Shaping a nanobody against cytochrome-b5 reductase

Our target is cytochrome-b5 reductase from Mesocestoides corti, possibly a single domain of it: MVCGGTGLTPMYQLLKHILKSSSDKTKISLVFANQTESDILMRDELEQLRDQNQSQFRIWYTVANPPQNWNYSVGYVDQKMLEEHCYPAGENTVNLLCGPPMMIQNACVPSLTALGHKRESILIF

Our binder starts as this nanobody: QVQLQESGGGLVQAGGSLRLSCAASGTIRSINFMGWYRQAPGKEREFVAAIILRTRIYYADSVKGRFTISRDNAKNTVYLQMNSLKPEDTAVYYCAVTASTEGSELNYAYWGQGTQVTVSS

Here is the predicted structure of the unmutated complex.
Amino acid sequence: MVCGGTGLTPMYQLLKHILKSSSDKTKISLVFANQTESDILMRDELEQLRDQNQSQFRIWYTVANPPQNWNYSVGYVDQKMLEEHCYPAGENTVNLLCGPPMMIQNACVPSLTALGHKRESILIF
Amino acid sequence: QVQLQESGGGLVQAGGSLRLSCAASGTIRSINFMGWYRQAPGKEREFVAAIILRTRIYYADSVKGRFTISRDNAKNTVYLQMNSLKPEDTAVYYCAVTASTEGSELNYAYWGQGTQVTVSS
Repeated sequence: MVCGGTGLTPMYQLLKHILKSSSDKTKISLVFANQTESDILMRDELEQLRDQNQSQFRIWYTVANPPQNWNYSVGYVDQKMLEEHCYPAGENTVNLLCGPPMMIQNACVPSLTALGHKRESILIF
Repeated sequence: QVQLQESGGGLVQAGGSLRLSCAASGTIRSINFMGWYRQAPGKEREFVAAIILRTRIYYADSVKGRFTISRDNAKNTVYLQMNSLKPEDTAVYYCAVTASTEGSELNYAYWGQGTQVTVSS
């Protein structure tokens, strides 16, 4: 999953469902892009889900304007960030994108394509 | 352009059944997500069921065993068969689809206007 800004809500509902199911073994990686640390919507809820589901759910943030002592990425989503934090391309991998059109069209889709993800596996909400 | 038309909602007594349909029309090249969400009055929209990449089926725990999602690829239609309905299933049900068109290979999301399902006790 790659989300930006307020585009999290439909992704959060699906994420929460997958993680609540004991029979669902799907692994989820969230890359969440925001302007600042304070703009990260639902951060406490997301990190609680991560802490409760460490084998299935991981989170990576990127912000344009970081606070001091920032331990995640800075700037726009790019190919290196998605390579490090998304799962590799494959028939069992799907990419759910939600956020600003410029992030999706100019960063996410070109980067995922360069990493070998097929277009049918890239779903834009 | 993609248009979604939901149908099949209505009023039913508890224990009854309904079948929702969502037909996608337009210049569709492919559909790689088809799903249902619902929203009860005063509550947030909730995931119900989805088919992802044509073969991966997911259900919310609250509907497993009672609801069945299916698709008809020739008609670009997703169905939700709802059995053993409970008053708690009362909500507006929304169809969601990601589709590519002849002008684009990218799969963008489209949402239906919603259909009311009311389950009386």

Let's look at the site, numbering each chain sequentially, without an antibody scheme. The target offers a strand from Ile122 to Ile124, followed by Phe125, and a helix carrying Pro10, Leu14, His17 and Ile18. Around these lie polar residues such as Asp24, Asn92, Arg119 and Glu120. Every structure and binding effect here is a computational prediction, with nothing measured. We compare each design with the current lead, initially the starting nanobody.

We begin with Y58S in CDR2. The binder's Tyr58 rests against target Asp24 and hydrogen-bonds to Thr26. Y58S probably makes no real difference to predicted binding, so we keep tyrosine. The serine bonds to target His17 instead, which may offset the lost contacts.

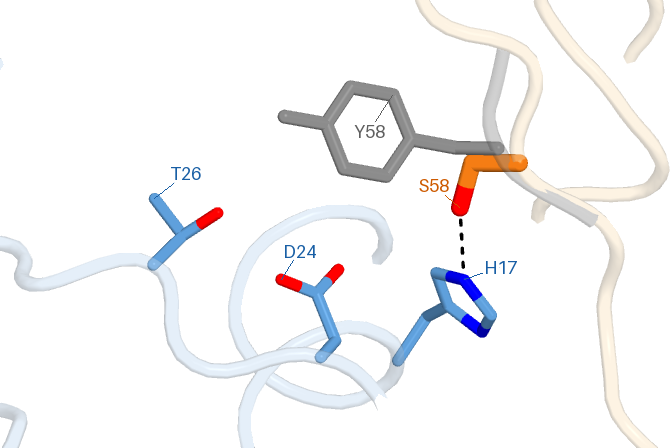
Y58S is shown near target His17, Asp24 and Thr26, with the old side chain gray, the new one orange and target residues blue. These views use one predicted model apiece and draw its polar contacts as dashes; the discussion ignores those that don't recur across predictions.

Now take A109L in CDR3. The alanine touches target Phe125 and pairs backbone to backbone with Ile124. The A109L form is predicted to grip the target more tightly, and becomes the current lead. Leucine keeps both contacts, while the binder's Tyr37 gains target Pro10. The larger side chain may settle the nanobody better against the helix.

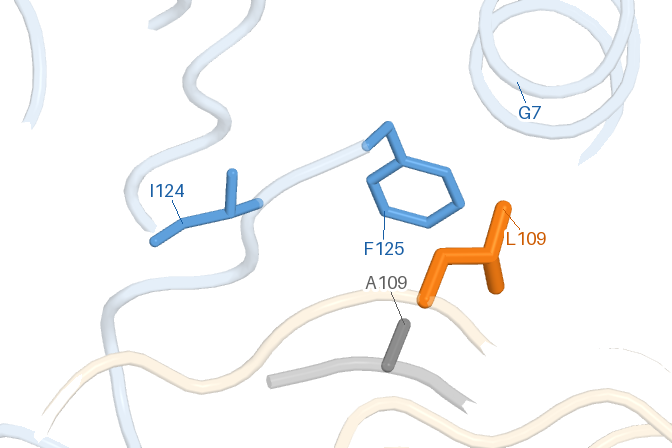
A109L is shown with target Gly7, Ile124 and Phe125.

Next door, we combine N107F and Y108L. The binder's Asn107 hydrogen-bonds to the target backbone at Arg119 and Ile124, and its Tyr108 lies against Ile124. Seemingly, this variant's predicted affinity is about the same as the current lead's, so neither replacement stays. Phenylalanine leans on target Arg119, leucine only grazes Ile124, and the backbone pairing with Ile124 disappears. The contacts don't explain why this costs so little.

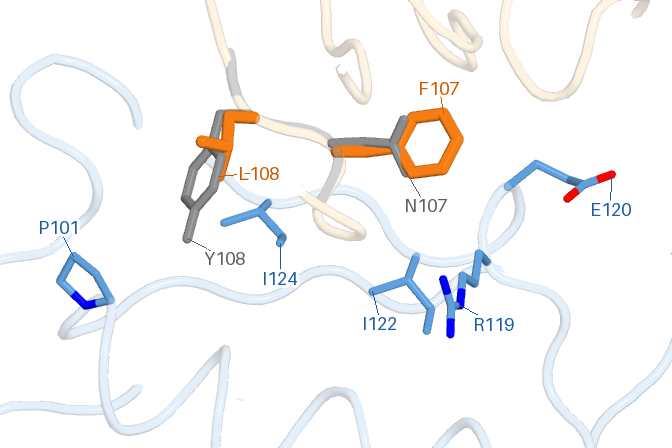
N107F and Y108L appear beside target Arg119, Glu120, Ile122 and Ile124.

Consider F33Y with I52F. In CDR1, Phe33 touches target Leu14 and Leu123; in CDR2, Ile52 touches target Ile18. Predicted binding with this pair worsens, and we drop it. The new Phe52 reaches target Leu14, Ile18, Val94 and Leu123, while the binder's Tyr33 keeps only Leu14. Crowding, or a hydroxyl in this greasy patch, could be responsible.

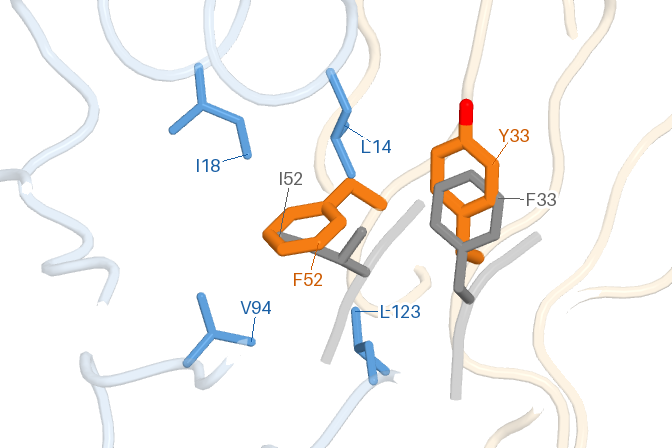
F33Y and I52F appear among target Leu14, Ile18, Val94 and Leu123.

What about E105L? This CDR3 glutamate lies along target Arg119 and forms a salt bridge with it. E105L probably leaves computed binding about where it was, and the current lead stands. Leucine still touches the arginine, suggesting that the charge pairing adds little, as is common where water competes.

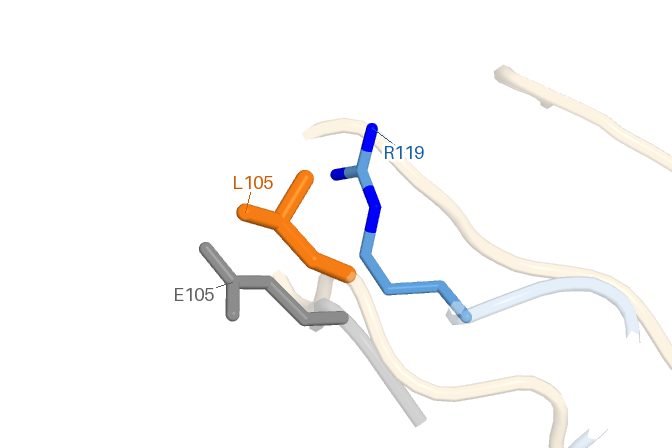
E105L is shown beside target Arg119.

The next design joins R56Y and E105M. Arg56, in CDR2, hydrogen-bonds to target Asn92, and the binder's Glu105 has its bridge to target Arg119. This form is expected to grip the target less tightly, so we set it aside. The nanobody sits in a different pose, with the tyrosine at target Gln13 and the methionine at Ser23 and Lys25. Losing polar contacts may unsettle its orientation, but we can't separate the replacements.

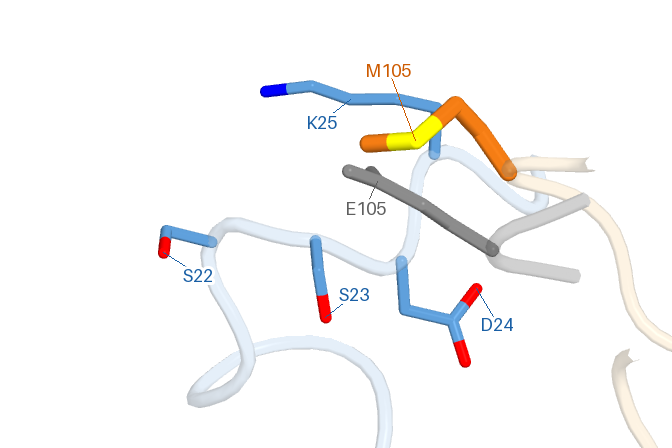
E105M is shown near target Ser23, Asp24 and Lys25, with the old binder laid onto the new pose.

E105D shortens that same glutamate facing target Arg119. The variant's modelled affinity seems about the same as the current lead's, so glutamate stays. Aspartate retains the salt bridge and adds a backbone hydrogen bond to the arginine. Taken with leucine, this suggests a tolerant position.

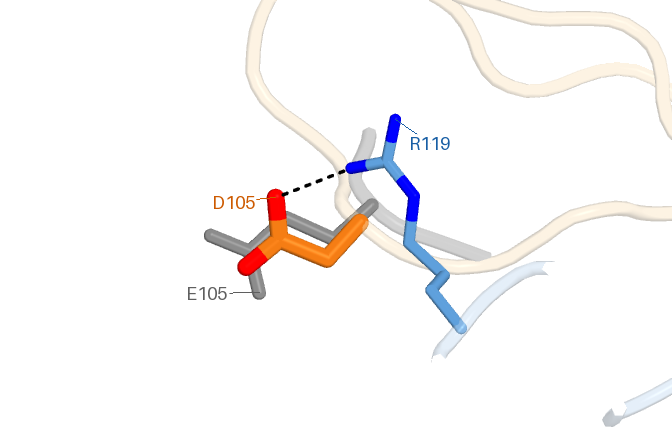
E105D is shown beside target Arg119.

Back in CDR2, we try I52V with L53E. The isoleucine contacts target Ile18, and the leucine contacts Val94 and Ser121. Computed binding with these replacements worsens, and neither is kept. Valine just brushes target Leu14, while glutamate hovers near Glu91, Thr93, Glu120 and Ser121. Thinner hydrophobic packing and an acid among acids are both plausible causes.

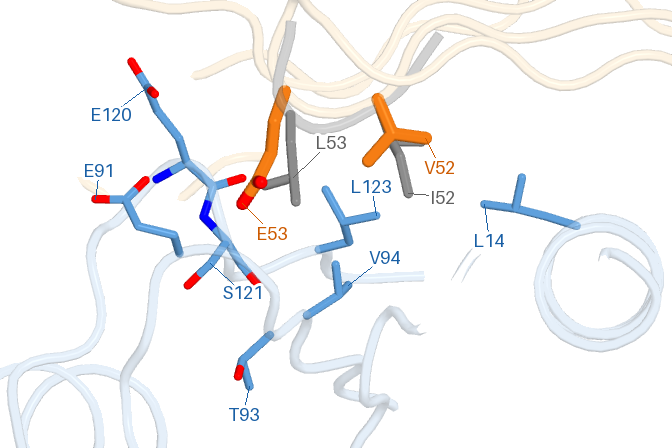
I52V and L53E appear with target Leu14, Glu91, Val94, Glu120 and Ser121.

We turn to L109F. The leucine touches target Phe125 and shares a backbone hydrogen bond with Ile124. L109F probably improves binding, by prediction, and gives us a new current lead. Phenylalanine preserves those contacts and also reaches target Pro10, so its ring seems to span the space between strand and helix.

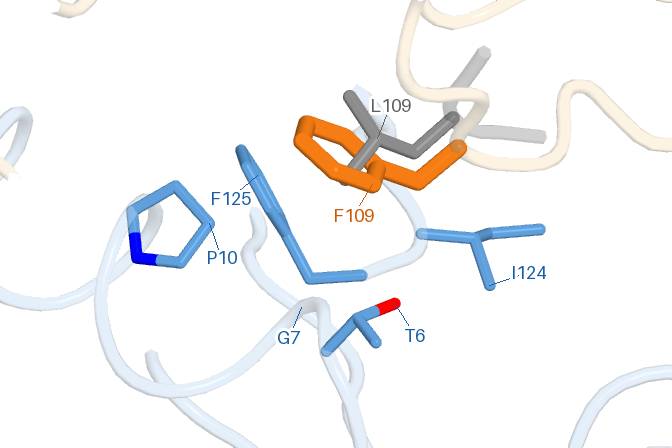
L109F is shown with target Gly7, Pro10, Ile124 and Phe125.

Now come N32S and I52L. In CDR1, Asn32 bonds to the target backbone at Arg119 and Ile122 and touches Glu120 and Leu123; the binder's Ile52 now meets target Leu14 and Ile18. This form is predicted to grip more tightly, and both replacements go forward. Serine bonds to the backbone of target Glu120, while leucine only skims Ile18, Val94 and Leu123. The binder's Asn107 regains backbone pairing with target Ile124, so CDR3 may sit better, though neither replacement can claim the credit alone.

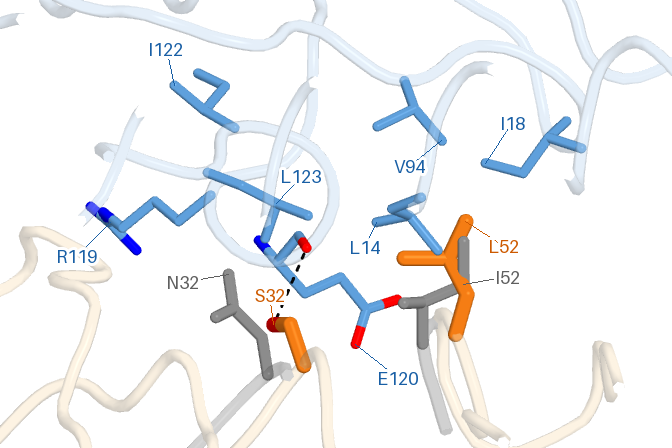
N32S and I52L appear with target Leu14, Ile18, Arg119, Glu120 and Leu123.

Take L106V with N107F. The binder's Leu106 nestles among target Gln105, Val109 and Ile124, and its Asn107 pairs with the Ile124 backbone. Seemingly, this variant's predicted affinity is far lower than the current lead's, and we discard it. Valine reaches only Ile124; phenylalanine lies against target Arg119 and Glu120 without the pairing. Since N107F was tolerated earlier, we might suspect the shorter valine, but the surrounding sequence differed then.

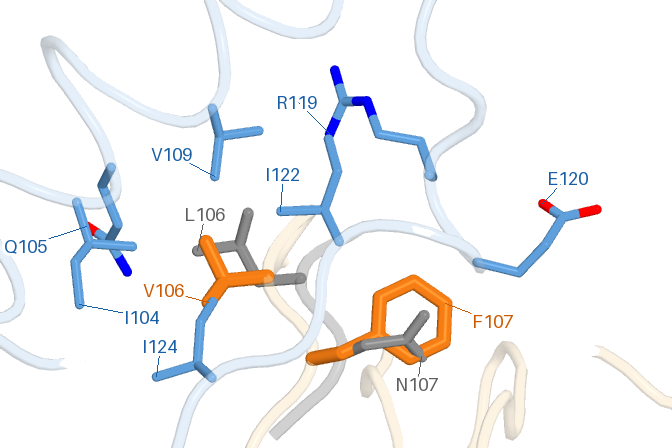
L106V and N107F appear with target Gln105, Val109, Arg119, Glu120 and Ile124.

With Y58N we revisit a tyrosine that now touches target Ile18 and hydrogen-bonds to Asp24. Modelled binding with Y58N worsens, so tyrosine stays. Asparagine keeps both interactions and adds target His17, while elsewhere the binder's Arg29 approaches the like-charged target Arg119. That repulsion may contribute, but the local contacts offer no clear explanation, especially as serine was tolerated earlier.

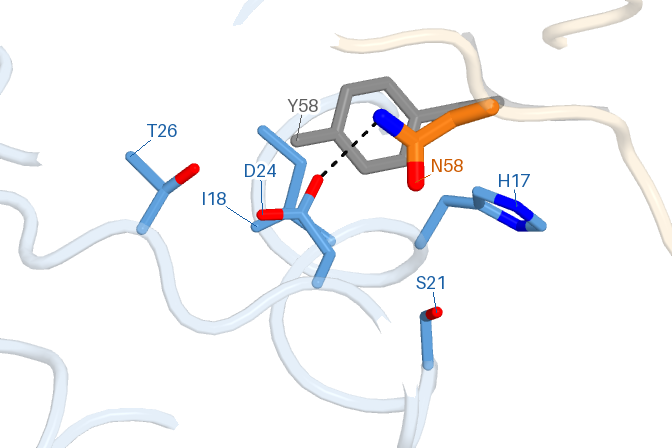
Y58N is shown with target His17, Ile18 and Asp24.

F109A restores the original alanine, replacing a ring that now contacts target Gly7, Pro10 and Phe125. F109A is predicted to impair binding severely, and we keep phenylalanine. Alanine holds the backbone bond to target Ile124 and still touches Phe125, but misses Gly7 and Pro10. This supports the idea that hydrophobic reach matters here.

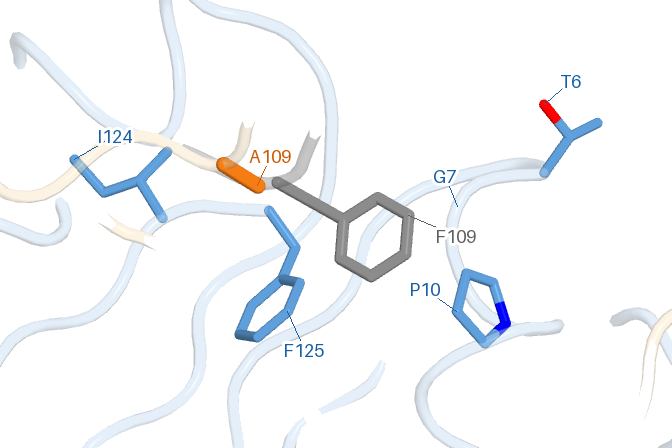
F109A is shown with target Gly7, Pro10, Ile124 and Phe125.

Y108N replaces the tyrosine lying against target Ile124. The Y108N form is expected to grip less tightly, so the current lead stands. Asparagine scarcely reaches Ile124, and the binder's Arg29 again nears target Arg119. Leucine also made little contact here, yet was tolerated alongside N107F, so polarity may matter more than reach.

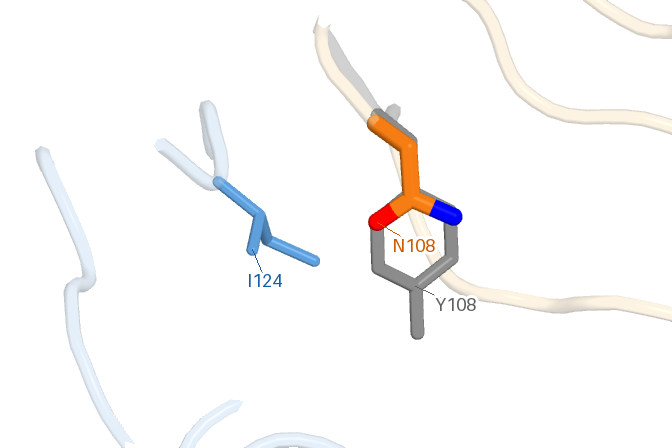
Y108N is shown beside target Ile124.

Now we pair R56F with F109L. The arginine hydrogen-bonds to target Asn92 and the Glu91 backbone; the phenylalanine covers target Gly7, Pro10 and Phe125. This variant's computed affinity appears far lower than the current lead's, and we leave it behind. The pose shifts, the new ring only brushes Asn92, and leucine loses Gly7 and Pro10. Leucine already trailed phenylalanine at this position, and losing arginine's bonds may add to the cost.

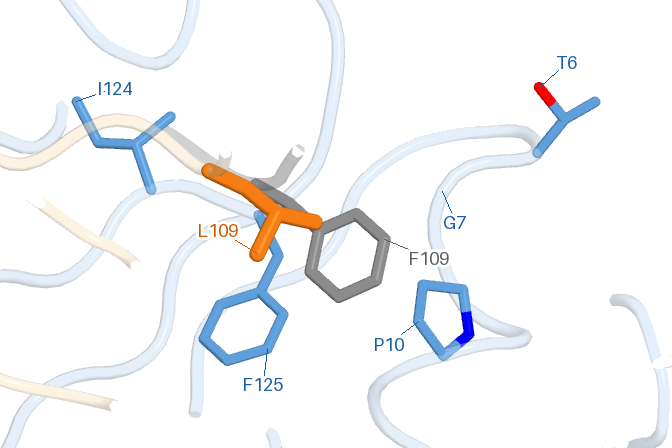
F109L is shown with target Gly7, Pro10, Ile124 and Phe125.

Consider F33L with Y108I. The phenylalanine now touches target Leu14, and the tyrosine touches Ile124. Predicted binding with this pair improves, and we adopt both. Leucine meets target Leu14 and Leu123, isoleucine maintains the Ile124 contact, and CDR3 gains hydrogen bonds to target Arg119 and Glu120. Smaller aliphatic side chains may fit more snugly, though their separate contributions are unknown.

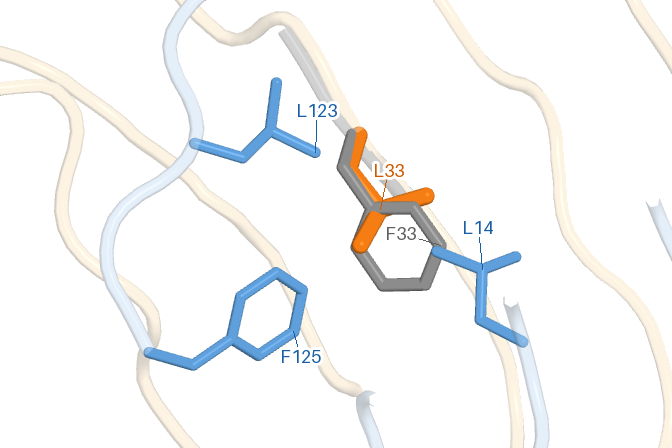
F33L is shown with target Leu14, Leu123 and Phe125.

That is our best design, carrying N32S, F33L, I52L, Y108I and A109F. Its interface is confidently modelled, and its predicted binding is far better than the starting nanobody's: QVQLQESGGGLVQAGGSLRLSCAASGTIRSISLMGWYRQAPGKEREFVAAILLRTRIYYADSVKGRFTISRDNAKNTVYLQMNSLKPEDTAVYYCAVTASTEGSELNIFYWGQGTQVTVSS

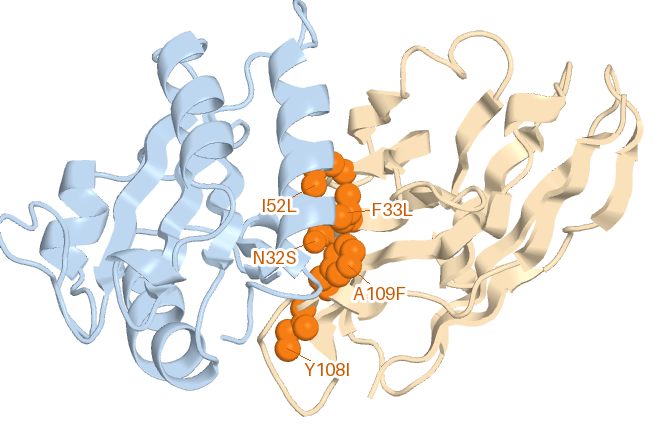
The whole final complex shows the target in pale blue, the binder in pale orange and side chains that differ from the start as orange spheres.

So what does this target want? The predictions most clearly favor a large hydrophobic side chain at binder position 109, with phenylalanine ahead of leucine and leucine ahead of alanine. The favored design pairs the backbone at 107 and 109 with target Ile124, and surrounds that residue with leucine at 106 and a nonpolar side chain at 108. Its framework residues Tyr37 and Phe47 rest on the target helix.

On the weaker evidence of paired replacements, the predictions favor a small polar serine at binder position 32, leucines at 33, 52 and 53, and a hydrogen-bonding arginine at 56. Position 105 accepts glutamate, aspartate or leucine. They argue against shrinking 109, placing asparagine at 58 or 108, enlarging 33 and 52 together, combining valine at 52 with an acid at 53, and shortening 106 beside a phenylalanine at 107.